The surface this binder covered on its target, a DUF1934 domain-containing protein from Bacillota, was a stretch of beta strands edged by loops and a short helical segment. Aromatic and other nonpolar side chains made up much of it, with charged and polar groups among them.

Target sequence: MRDIMLKIKGMTVTHRDEQDQHEDVVEFITEGKLYKRGKTTYVTYLESELSGLEGCRTSLAICENKVKMKRSGKPLGTSTMIEFEKGKRFEGYYDTPFGAVGMEVLTNSITDYLPDVNGKGRLSIDYDVSFRGLAESRNKLDIEIM

Starting sequence of the 64-residue minibinder: GPELKDSDYQSLVDALAEFEVLKARGLVSQFSEEEQENLERVADGMRKIFPEAFEAKLKRYAAQ

In silico complex, binder last:
Amino acid sequence: MRDIMLKIKGMTVTHRDEQDQHEDVVEFITEGKLYKRGKTTYVTYLESELSGLEGCRTSLAICENKVKMKRSGKPLGTSTMIEFEKGKRFEGYYDTPFGAVGMEVLTNSITDYLPDVNGKGRLSIDYDVSFRGLAESRNKLDIEIM
Amino acid sequence: GPELKDSDYQSLVDALAEFEVLKARGLVSQFSEEEQENLERVADGMRKIFPEAFEAKLKRYAAQ
Repeated sequence: MRDIMLKIKGMTVTHRDEQDQHEDVVEFITEGKLYKRGKTTYVTYLESELSGLEGCRTSLAICENKVKMKRSGKPLGTSTMIEFEKGKRFEGYYDTPFGAVGMEVLTNSITDYLPDVNGKGRLSIDYDVSFRGLAESRNKLDIEIM
Repeated sequence: GPELKDSDYQSLVDALAEFEVLKARGLVSQFSEEEQENLERVADGMRKIFPEAFEAKLKRYAAQ
């Protein structure tokens, strides 16, 4: 298990802003861990108040063409799991303190340049998300191991 | 007030705001009564936590 520093960048683009595309971007540096169990690489990190998720922890399990993301923690008292696999539609629930909302995720691409043991690396996930078919947006999560 | 920045949370608040506009227009028949009640409960709760972000998204959807 290796202690790491990560740069996390989240980007959201809505289809409604086509002429003056509105991109919401959050970027922060945080601490985390990198380790491998069998063929699966695990990356865990602390969320930041800049993302609105201070006190939450995000865990990624990366194996071949699939990424499982689990987010949990104190401010929300909830957990959410999303599975990413290129060209696949994931249907699940996004938990909130007030109830769960059905969520649909279509993974457009995964770029995995994570290290096995030591060194720098990057993971990028590009996906579409909607909630009960509402408000479809395009999201990109970039994770850089520094 | 603080701005909600997480991509998935922003997308959720967008969806809840759209639901509220559709409800005000009577356009929610694609949702069961149980689903409508759940969406209303979640929207009410999220609006209390992130009132400025929620109101901004409501204005965007209502202008359409």

All structures and binding effects here were computed, and none was measured in a lab.

At the start, the binder's first helix lay across the target's Tyr94 and Phe131, while its second covered the target's Phe98 loop. Each design was made from the incumbent, the best sequence so far, and compared with it. Mutations carried forward only when a design took its place.

## Design 1: Positions 6, 38 and 64

Changing aspartate 6 to glutamate, asparagine 38 to serine and glutamine 64 to lysine left predicted binding about the same. The binder shifted, losing its salt bridge to the target's Arg71 and hydrogen bonds to the target's backbone at Ser51 and Ala100. Those links seemed dispensable here.

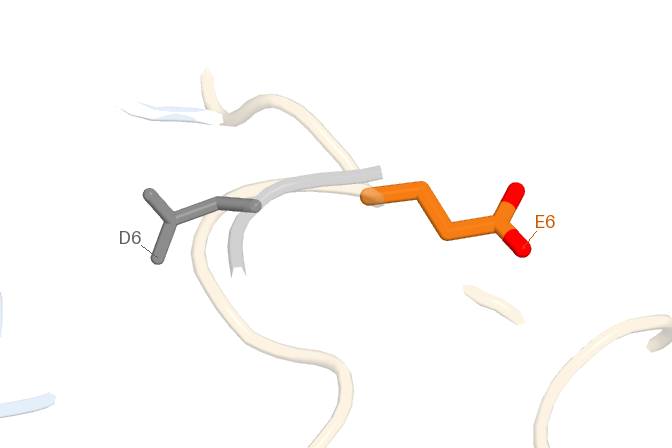
Aspartate 6 to glutamate, with the old binder overlaid on the new pose; close-ups show old side chains in gray, new in orange and target residues in blue, though none is near enough here. In every panel, a dashed line is a polar contact in that particular model; a bond that most other predictions lack is treated as absent in the text.

## Design 2: Aromatics in and out

Lysine 5 to tryptophan, serine 7 to tryptophan, glycine 45 to phenylalanine and tyrosine 61 to glutamine produced a large predicted loss. The binder's Trp7 gave up serine's hydrogen bond to the target's Thr12. Its Phe45 settled against the target's Phe98, perhaps crowding out its own Met46 and Ile49, which lost that contact.

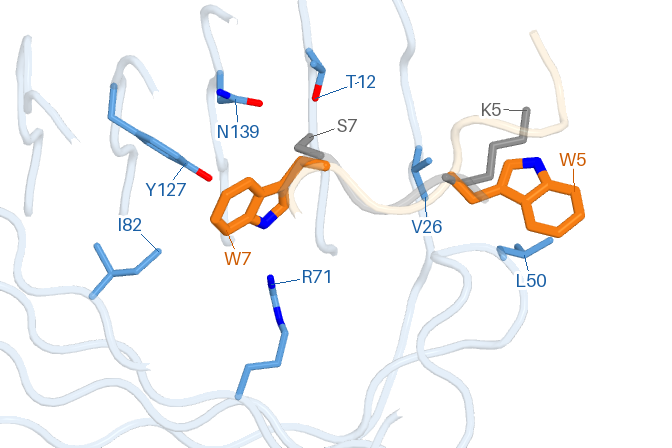
Serine 7 and lysine 5 to tryptophan, near the target's Thr12, Val26 and Tyr127.

## Design 3: A charge reversal at 8

Aspartate 8 to lysine, serine 11 to alanine, phenylalanine 19 to leucine and glutamine 64 to phenylalanine made a poorer predicted binder. Position 8 traded a salt bridge with the target's Arg71 for likely repulsion, and alanine lacked the hydroxyl that had bonded to the target's Ser137.

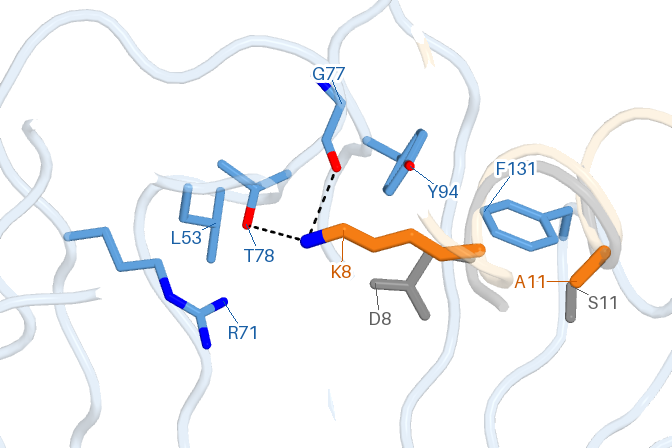
Aspartate 8 to lysine and serine 11 to alanine, overlaid near the target's Arg71, Tyr94 and Phe131.

## Design 4: Larger side chains at 11, 12 and 42

Serine 11 to leucine, leucine 12 to tryptophan and valine 42 to methionine were predicted to weaken binding greatly. The original residues had nestled against the target's Tyr94, Val101 and Phe131. Crowding was plausible, but the new binder's placement was too uncertain to tell.

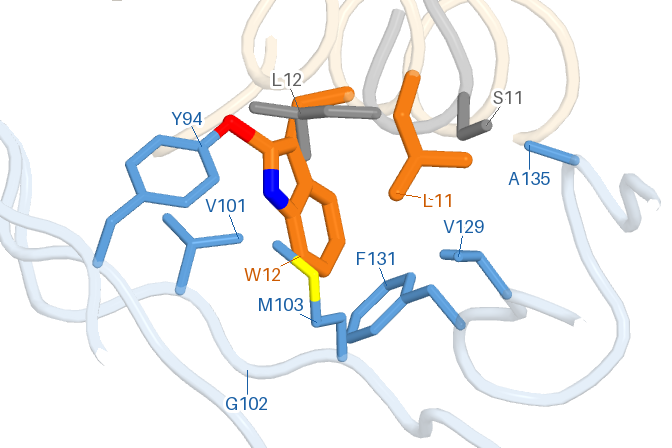
Leucine 12 to tryptophan and serine 11 to leucine, near the target's Tyr94, Val101 and Phe131.

## Design 5: Positions 7, 10, 14 and 31

Serine 7 to asparagine, glutamine 10 to methionine, aspartate 14 to histidine and phenylalanine 31 to aspartate were expected to hurt. Position 31 exchanged ring packing against the target's Arg132 and Leu134 for a salt bridge to that arginine. This and new hydrogen bonds from position 7 may not have repaid the lost nonpolar contact.

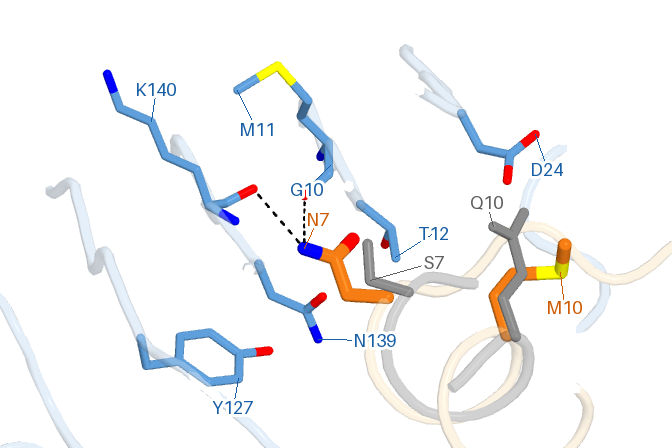
Serine 7 to asparagine and glutamine 10 to methionine, near the target's Met11, Asp24 and Lys140.

## Design 6: Positions 10, 39 and 50

Glutamine 10 to lysine, leucine 39 to methionine and phenylalanine 50 to tyrosine gave a predicted gain and a new incumbent. The binder's flexible Met39 reached the target's Arg132, while its Asp6 switched salt bridges from the target's Arg71 to Lys74. Positions 10 and 50 made little contact, so the cause remained unclear.

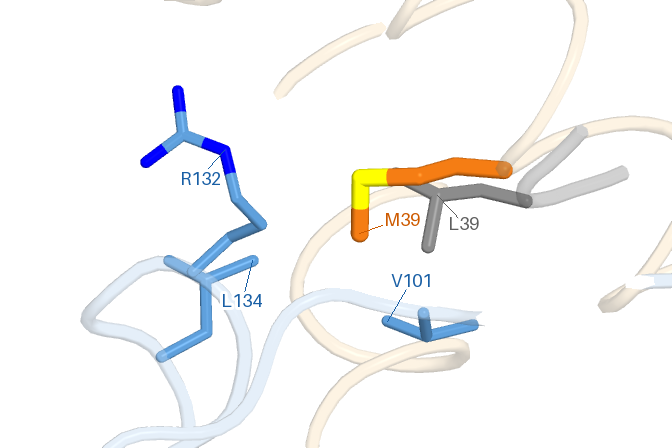
Leucine 39 to methionine, near the target's Val101, Arg132 and Leu134.

## Design 7: Positions 9 and 39

Tyrosine 9 to glutamine, with methionine 39 back to leucine, made a better predicted binder, and both mutations were kept. Position 9 swapped packing against the target's Tyr94 for a hydrogen bond to its Thr78. Hydrogen bonds to the target's Ser51 and Ser137 also returned, possibly outweighing methionine's lost contact.

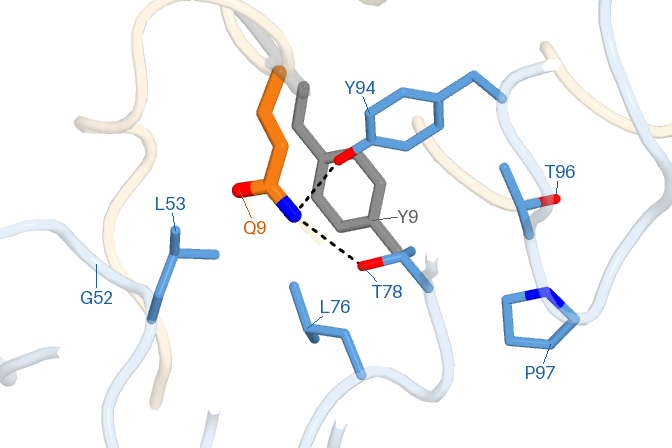
Tyrosine 9 to glutamine, near the target's Leu76, Thr78 and Tyr94.

## Design 8: Positions 5, 7 and 12

Lysine 5 to valine, serine 7 to threonine and leucine 12 to serine brought a steep predicted loss. Threonine preserved the hydrogen bond to the target's Thr12, but the binder's Ser12 no longer reached the target's Val101. A small polar group probably filled that greasy site poorly.

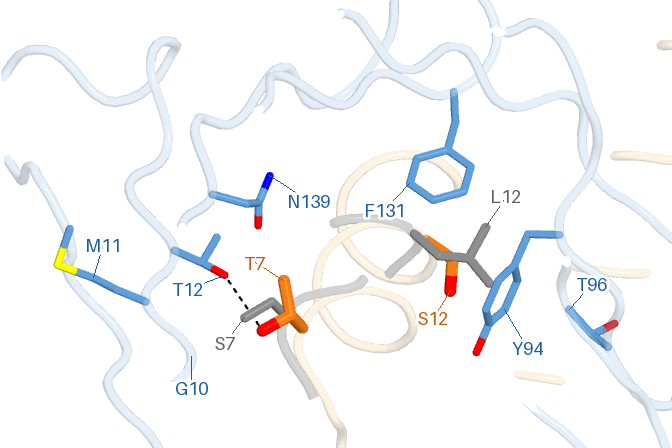
Leucine 12 to serine and serine 7 to threonine, near the target's Thr12, Tyr94 and Phe131.

## Design 9: A proline and the second helix

Serine 7 to proline, asparagine 38 to alanine, valine 42 to isoleucine and glycine 45 to alanine were expected to hurt badly. Hydrogen bonds to the target's Thr12, Ala100 and Ser137 disappeared, and position 42 lost the target's Val101. With both helices affected, no single mutation could be blamed.

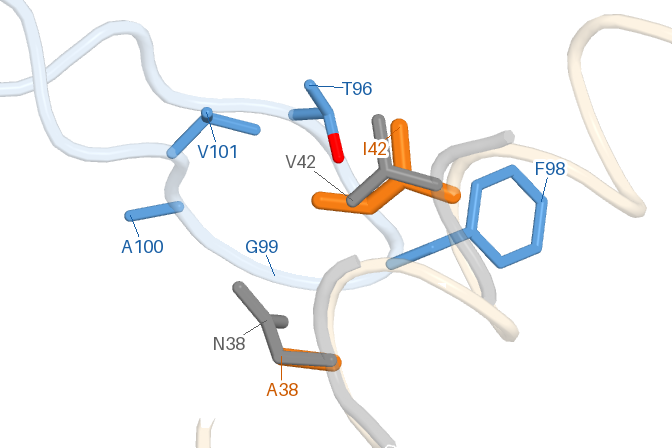
Valine 42 to isoleucine and asparagine 38 to alanine, near the target's Phe98, Ala100 and Val101.

## Design 10: Positions 8, 31, 60 and 61

Aspartate 8 to tryptophan, phenylalanine 31 to tyrosine, arginine 60 to lysine and tyrosine 61 to histidine were predicted to strengthen binding, and this design became the incumbent.

The binder's Asp8 had made polar links to the target's Arg71, Tyr127 and Asn139. Tryptophan instead spread against the target's Met69, Arg71, Ile82, Tyr94, Met103 and Tyr127, still hydrogen bonding to the last. Filling this largely nonpolar pocket probably outweighed the lost salt bridge. The binder's Tyr31 also bonded to the backbone of the target's Arg132, while positions 60 and 61 had no lasting contact.

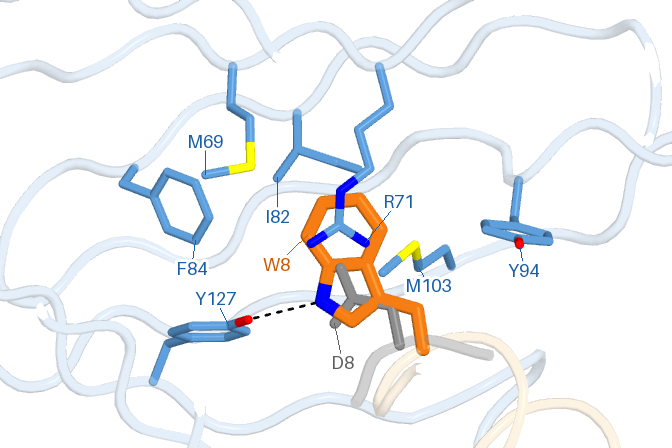
Aspartate 8 to tryptophan, among the target's Met69, Arg71, Ile82, Tyr94, Met103 and Tyr127.

## Design 11: Positions 7, 15, 35 and 49

Serine 7 to glutamate, alanine 15 to threonine, glutamate 35 to arginine and isoleucine 49 to arginine made a far poorer predicted binder. Position 35 now faced its former salt-bridge partner, the target's Arg132, with a like charge. The binder's Glu18 also lost the target's Leu134 and Ala135, perhaps displaced by the bulkier threonine one turn away.

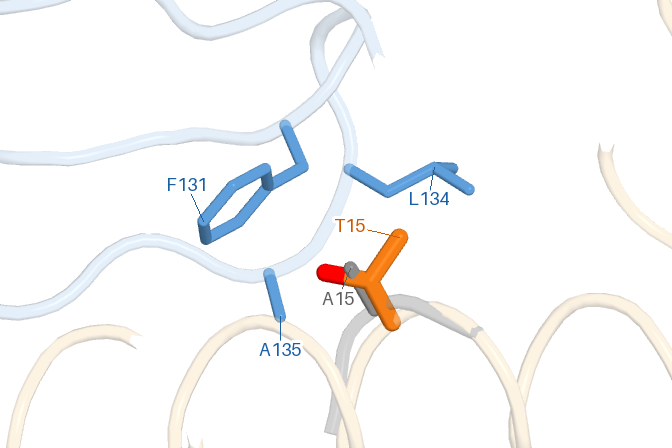
Alanine 15 to threonine, near the target's Phe131, Leu134 and Ala135.

## Design 12: Positions 6, 49 and 60

With aspartate 6 to glycine, isoleucine 49 to leucine and lysine 60 to arginine, predicted binding hardly moved. Glycine lost the salt bridge to the target's Arg71 but kept the backbone hydrogen bond to its Ser51, which needed no side chain. Leucine still covered the target's Phe98.

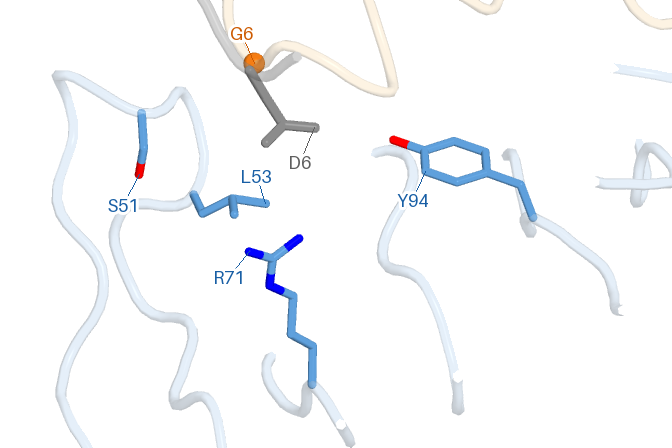
Aspartate 6 to glycine, near the target's Ser51, Leu53 and Arg71.

## Design 13: Positions 9, 31 and 39

Glutamine 9 to glutamate, tyrosine 31 to phenylalanine and leucine 39 to methionine came out as a predicted tie. Without its hydroxyl, the ring at 31 lost the bond to the target's Arg132 backbone but regained contact with its Leu134, suggesting either aromatic could serve.

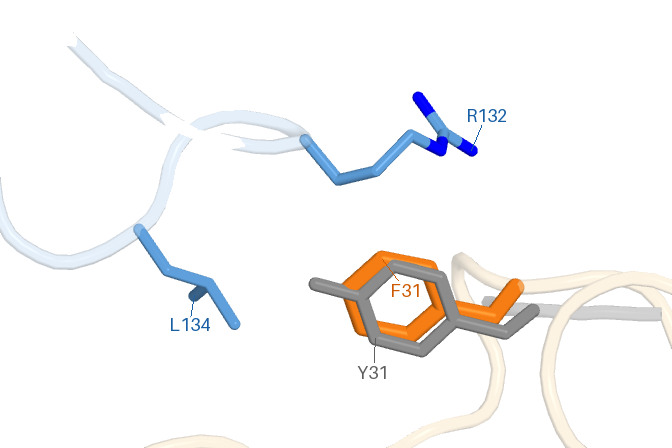
Tyrosine 31 to phenylalanine, beside the target's Arg132 and Leu134.

## Design 14: Positions 18, 46 and 49

Glutamate 18 to glutamine, methionine 46 to isoleucine and isoleucine 49 to valine were expected to make little difference. Glutamine kept the hydrogen bond to the target's Ala135 backbone, so charge seemed unnecessary there. Both nonpolar replacements still leaned on the target's Phe98.

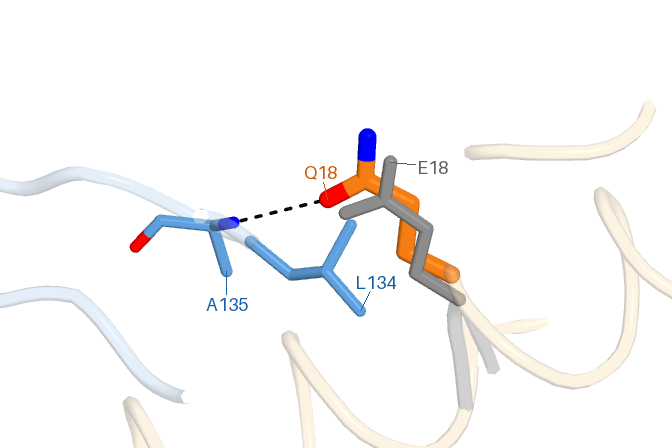
Glutamate 18 to glutamine, beside the target's Leu134 and Ala135.

## Design 15: Positions 8, 35 and 39

Tryptophan 8 to glutamate, glutamate 35 to glutamine and leucine 39 to histidine led to a predicted loss. The binder's Glu8 paired with the target's Arg71 but no longer touched its Met69, Ile82 or Met103. Neutralizing position 35 also removed the salt bridge to the target's Arg132, and either change could have mattered.

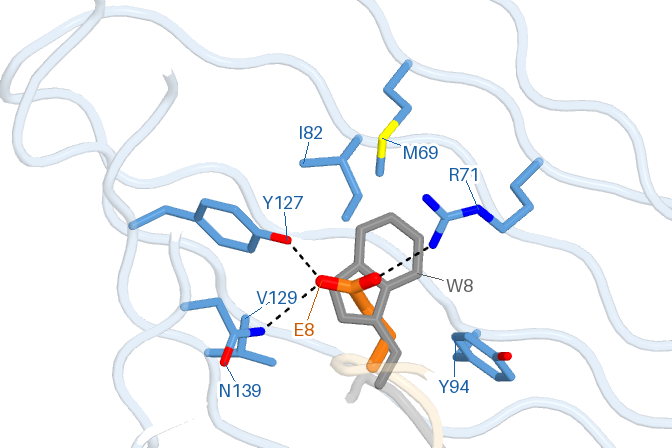
Tryptophan 8 to glutamate, near the target's Met69, Arg71, Ile82 and Tyr127.

## Design 16: Positions 7, 12 and 49

Serine 7 to glutamate, leucine 12 to phenylalanine and isoleucine 49 to tryptophan were predicted to weaken binding. The rings added contacts, but the binder's Ser11 lost the target's Phe131, possibly nudged by its larger neighbor. Glutamate also brought a negative charge close to the target's Asp24.

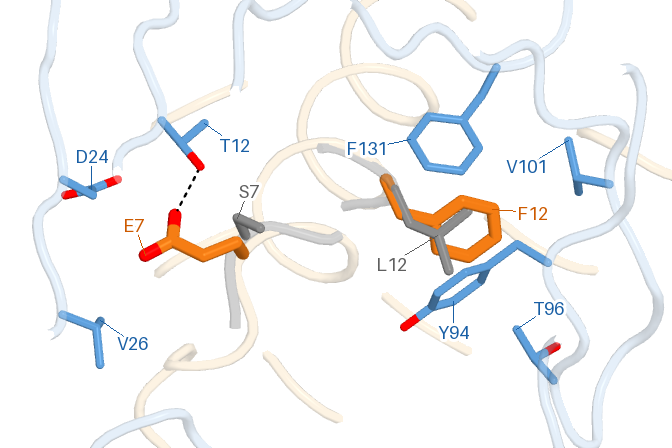
Leucine 12 to phenylalanine and serine 7 to glutamate, near the target's Asp24, Tyr94 and Phe131.

## Design 17: Positions 6, 12 and 15

After aspartate 6 to alanine, leucine 12 to phenylalanine and alanine 15 to glycine, predicted binding fell sharply. The binder shifted, and its Trp8 lost the target's Met69 and the hydrogen bond to the target's Tyr127. Phenylalanine may have been too bulky, while glycine removed packing against the target's Phe131 and could have loosened the helix.

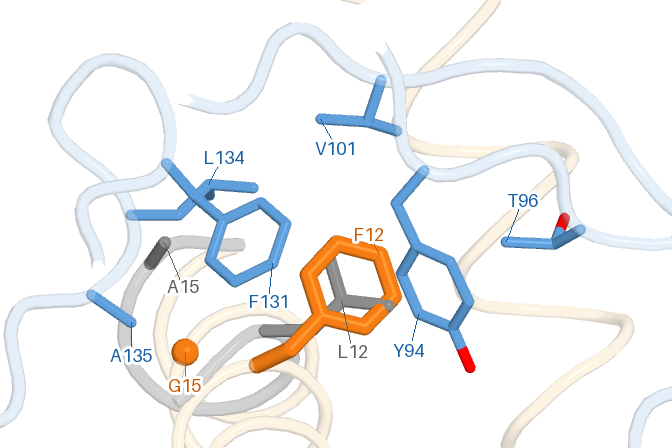
Leucine 12 to phenylalanine and alanine 15 to glycine, near the target's Val101, Phe131 and Leu134.

## Design 18: Positions 8, 18 and 35

Tryptophan 8 to aspartate, glutamate 18 to lysine and glutamate 35 to aspartate yielded a poorer predicted binder. Position 8 retained only the target's Tyr94, and position 18 lost its bond to the target's Ala135. The salt bridge at 35 survived, making the vacated pocket a likely contributor.

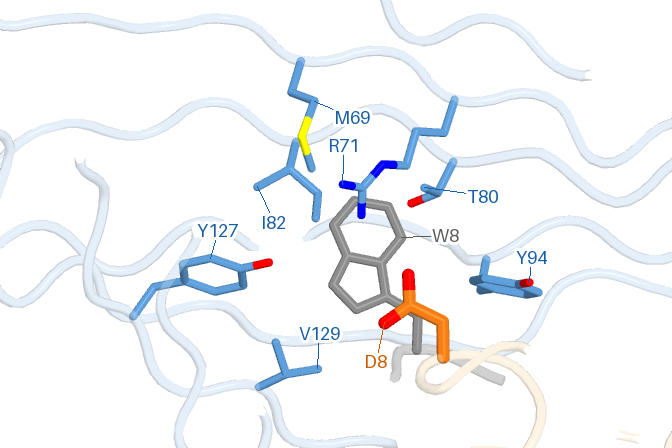
Tryptophan 8 to aspartate, near the target's Met69, Arg71, Tyr94 and Tyr127.

## What this target wants

Design 10 was the best overall, and a far better predicted binder than the start. It carried Trp8, Gln9, Lys10, Tyr31, Tyr50, Lys60 and His61.

Final sequence: GPELKDSWQKSLVDALAEFEVLKARGLVSQYSEEEQENLERVADGMRKIYPEAFEAKLKKHAAQ

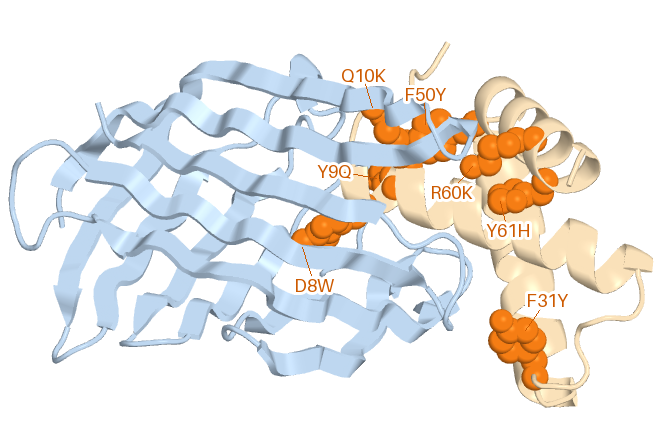
The final complex, with the target pale blue, the binder pale orange and side chains that differ from the start as orange spheres.

Mutations always came in groups, so preferences at single positions remained inferences. On the binder's first helix, the predictions favored tryptophan at 8, filling the pocket by the target's Met69 and Tyr127. Along the target's Phe131, they favored a close fit from serine at 11, leucine at 12 and alanine at 15, followed by glutamate or glutamine at 18 to bond with the target's backbone.

Further along the binder, they favored an aromatic at 31 and an acid at 35 beside the target's Arg132. Valine at 42 and moderately sized nonpolar residues at 46 and 49 suited the target's Phe98 loop.

The predictions argued against like charges near the target's Arg71, Arg132 or Asp24, and against extra bulk at binder positions 42 and 45. Every design that replaced the binder's Ser7 or Leu12 also fared worse. Beyond the pocket at 8, they generally favored keeping the existing fit over adding size.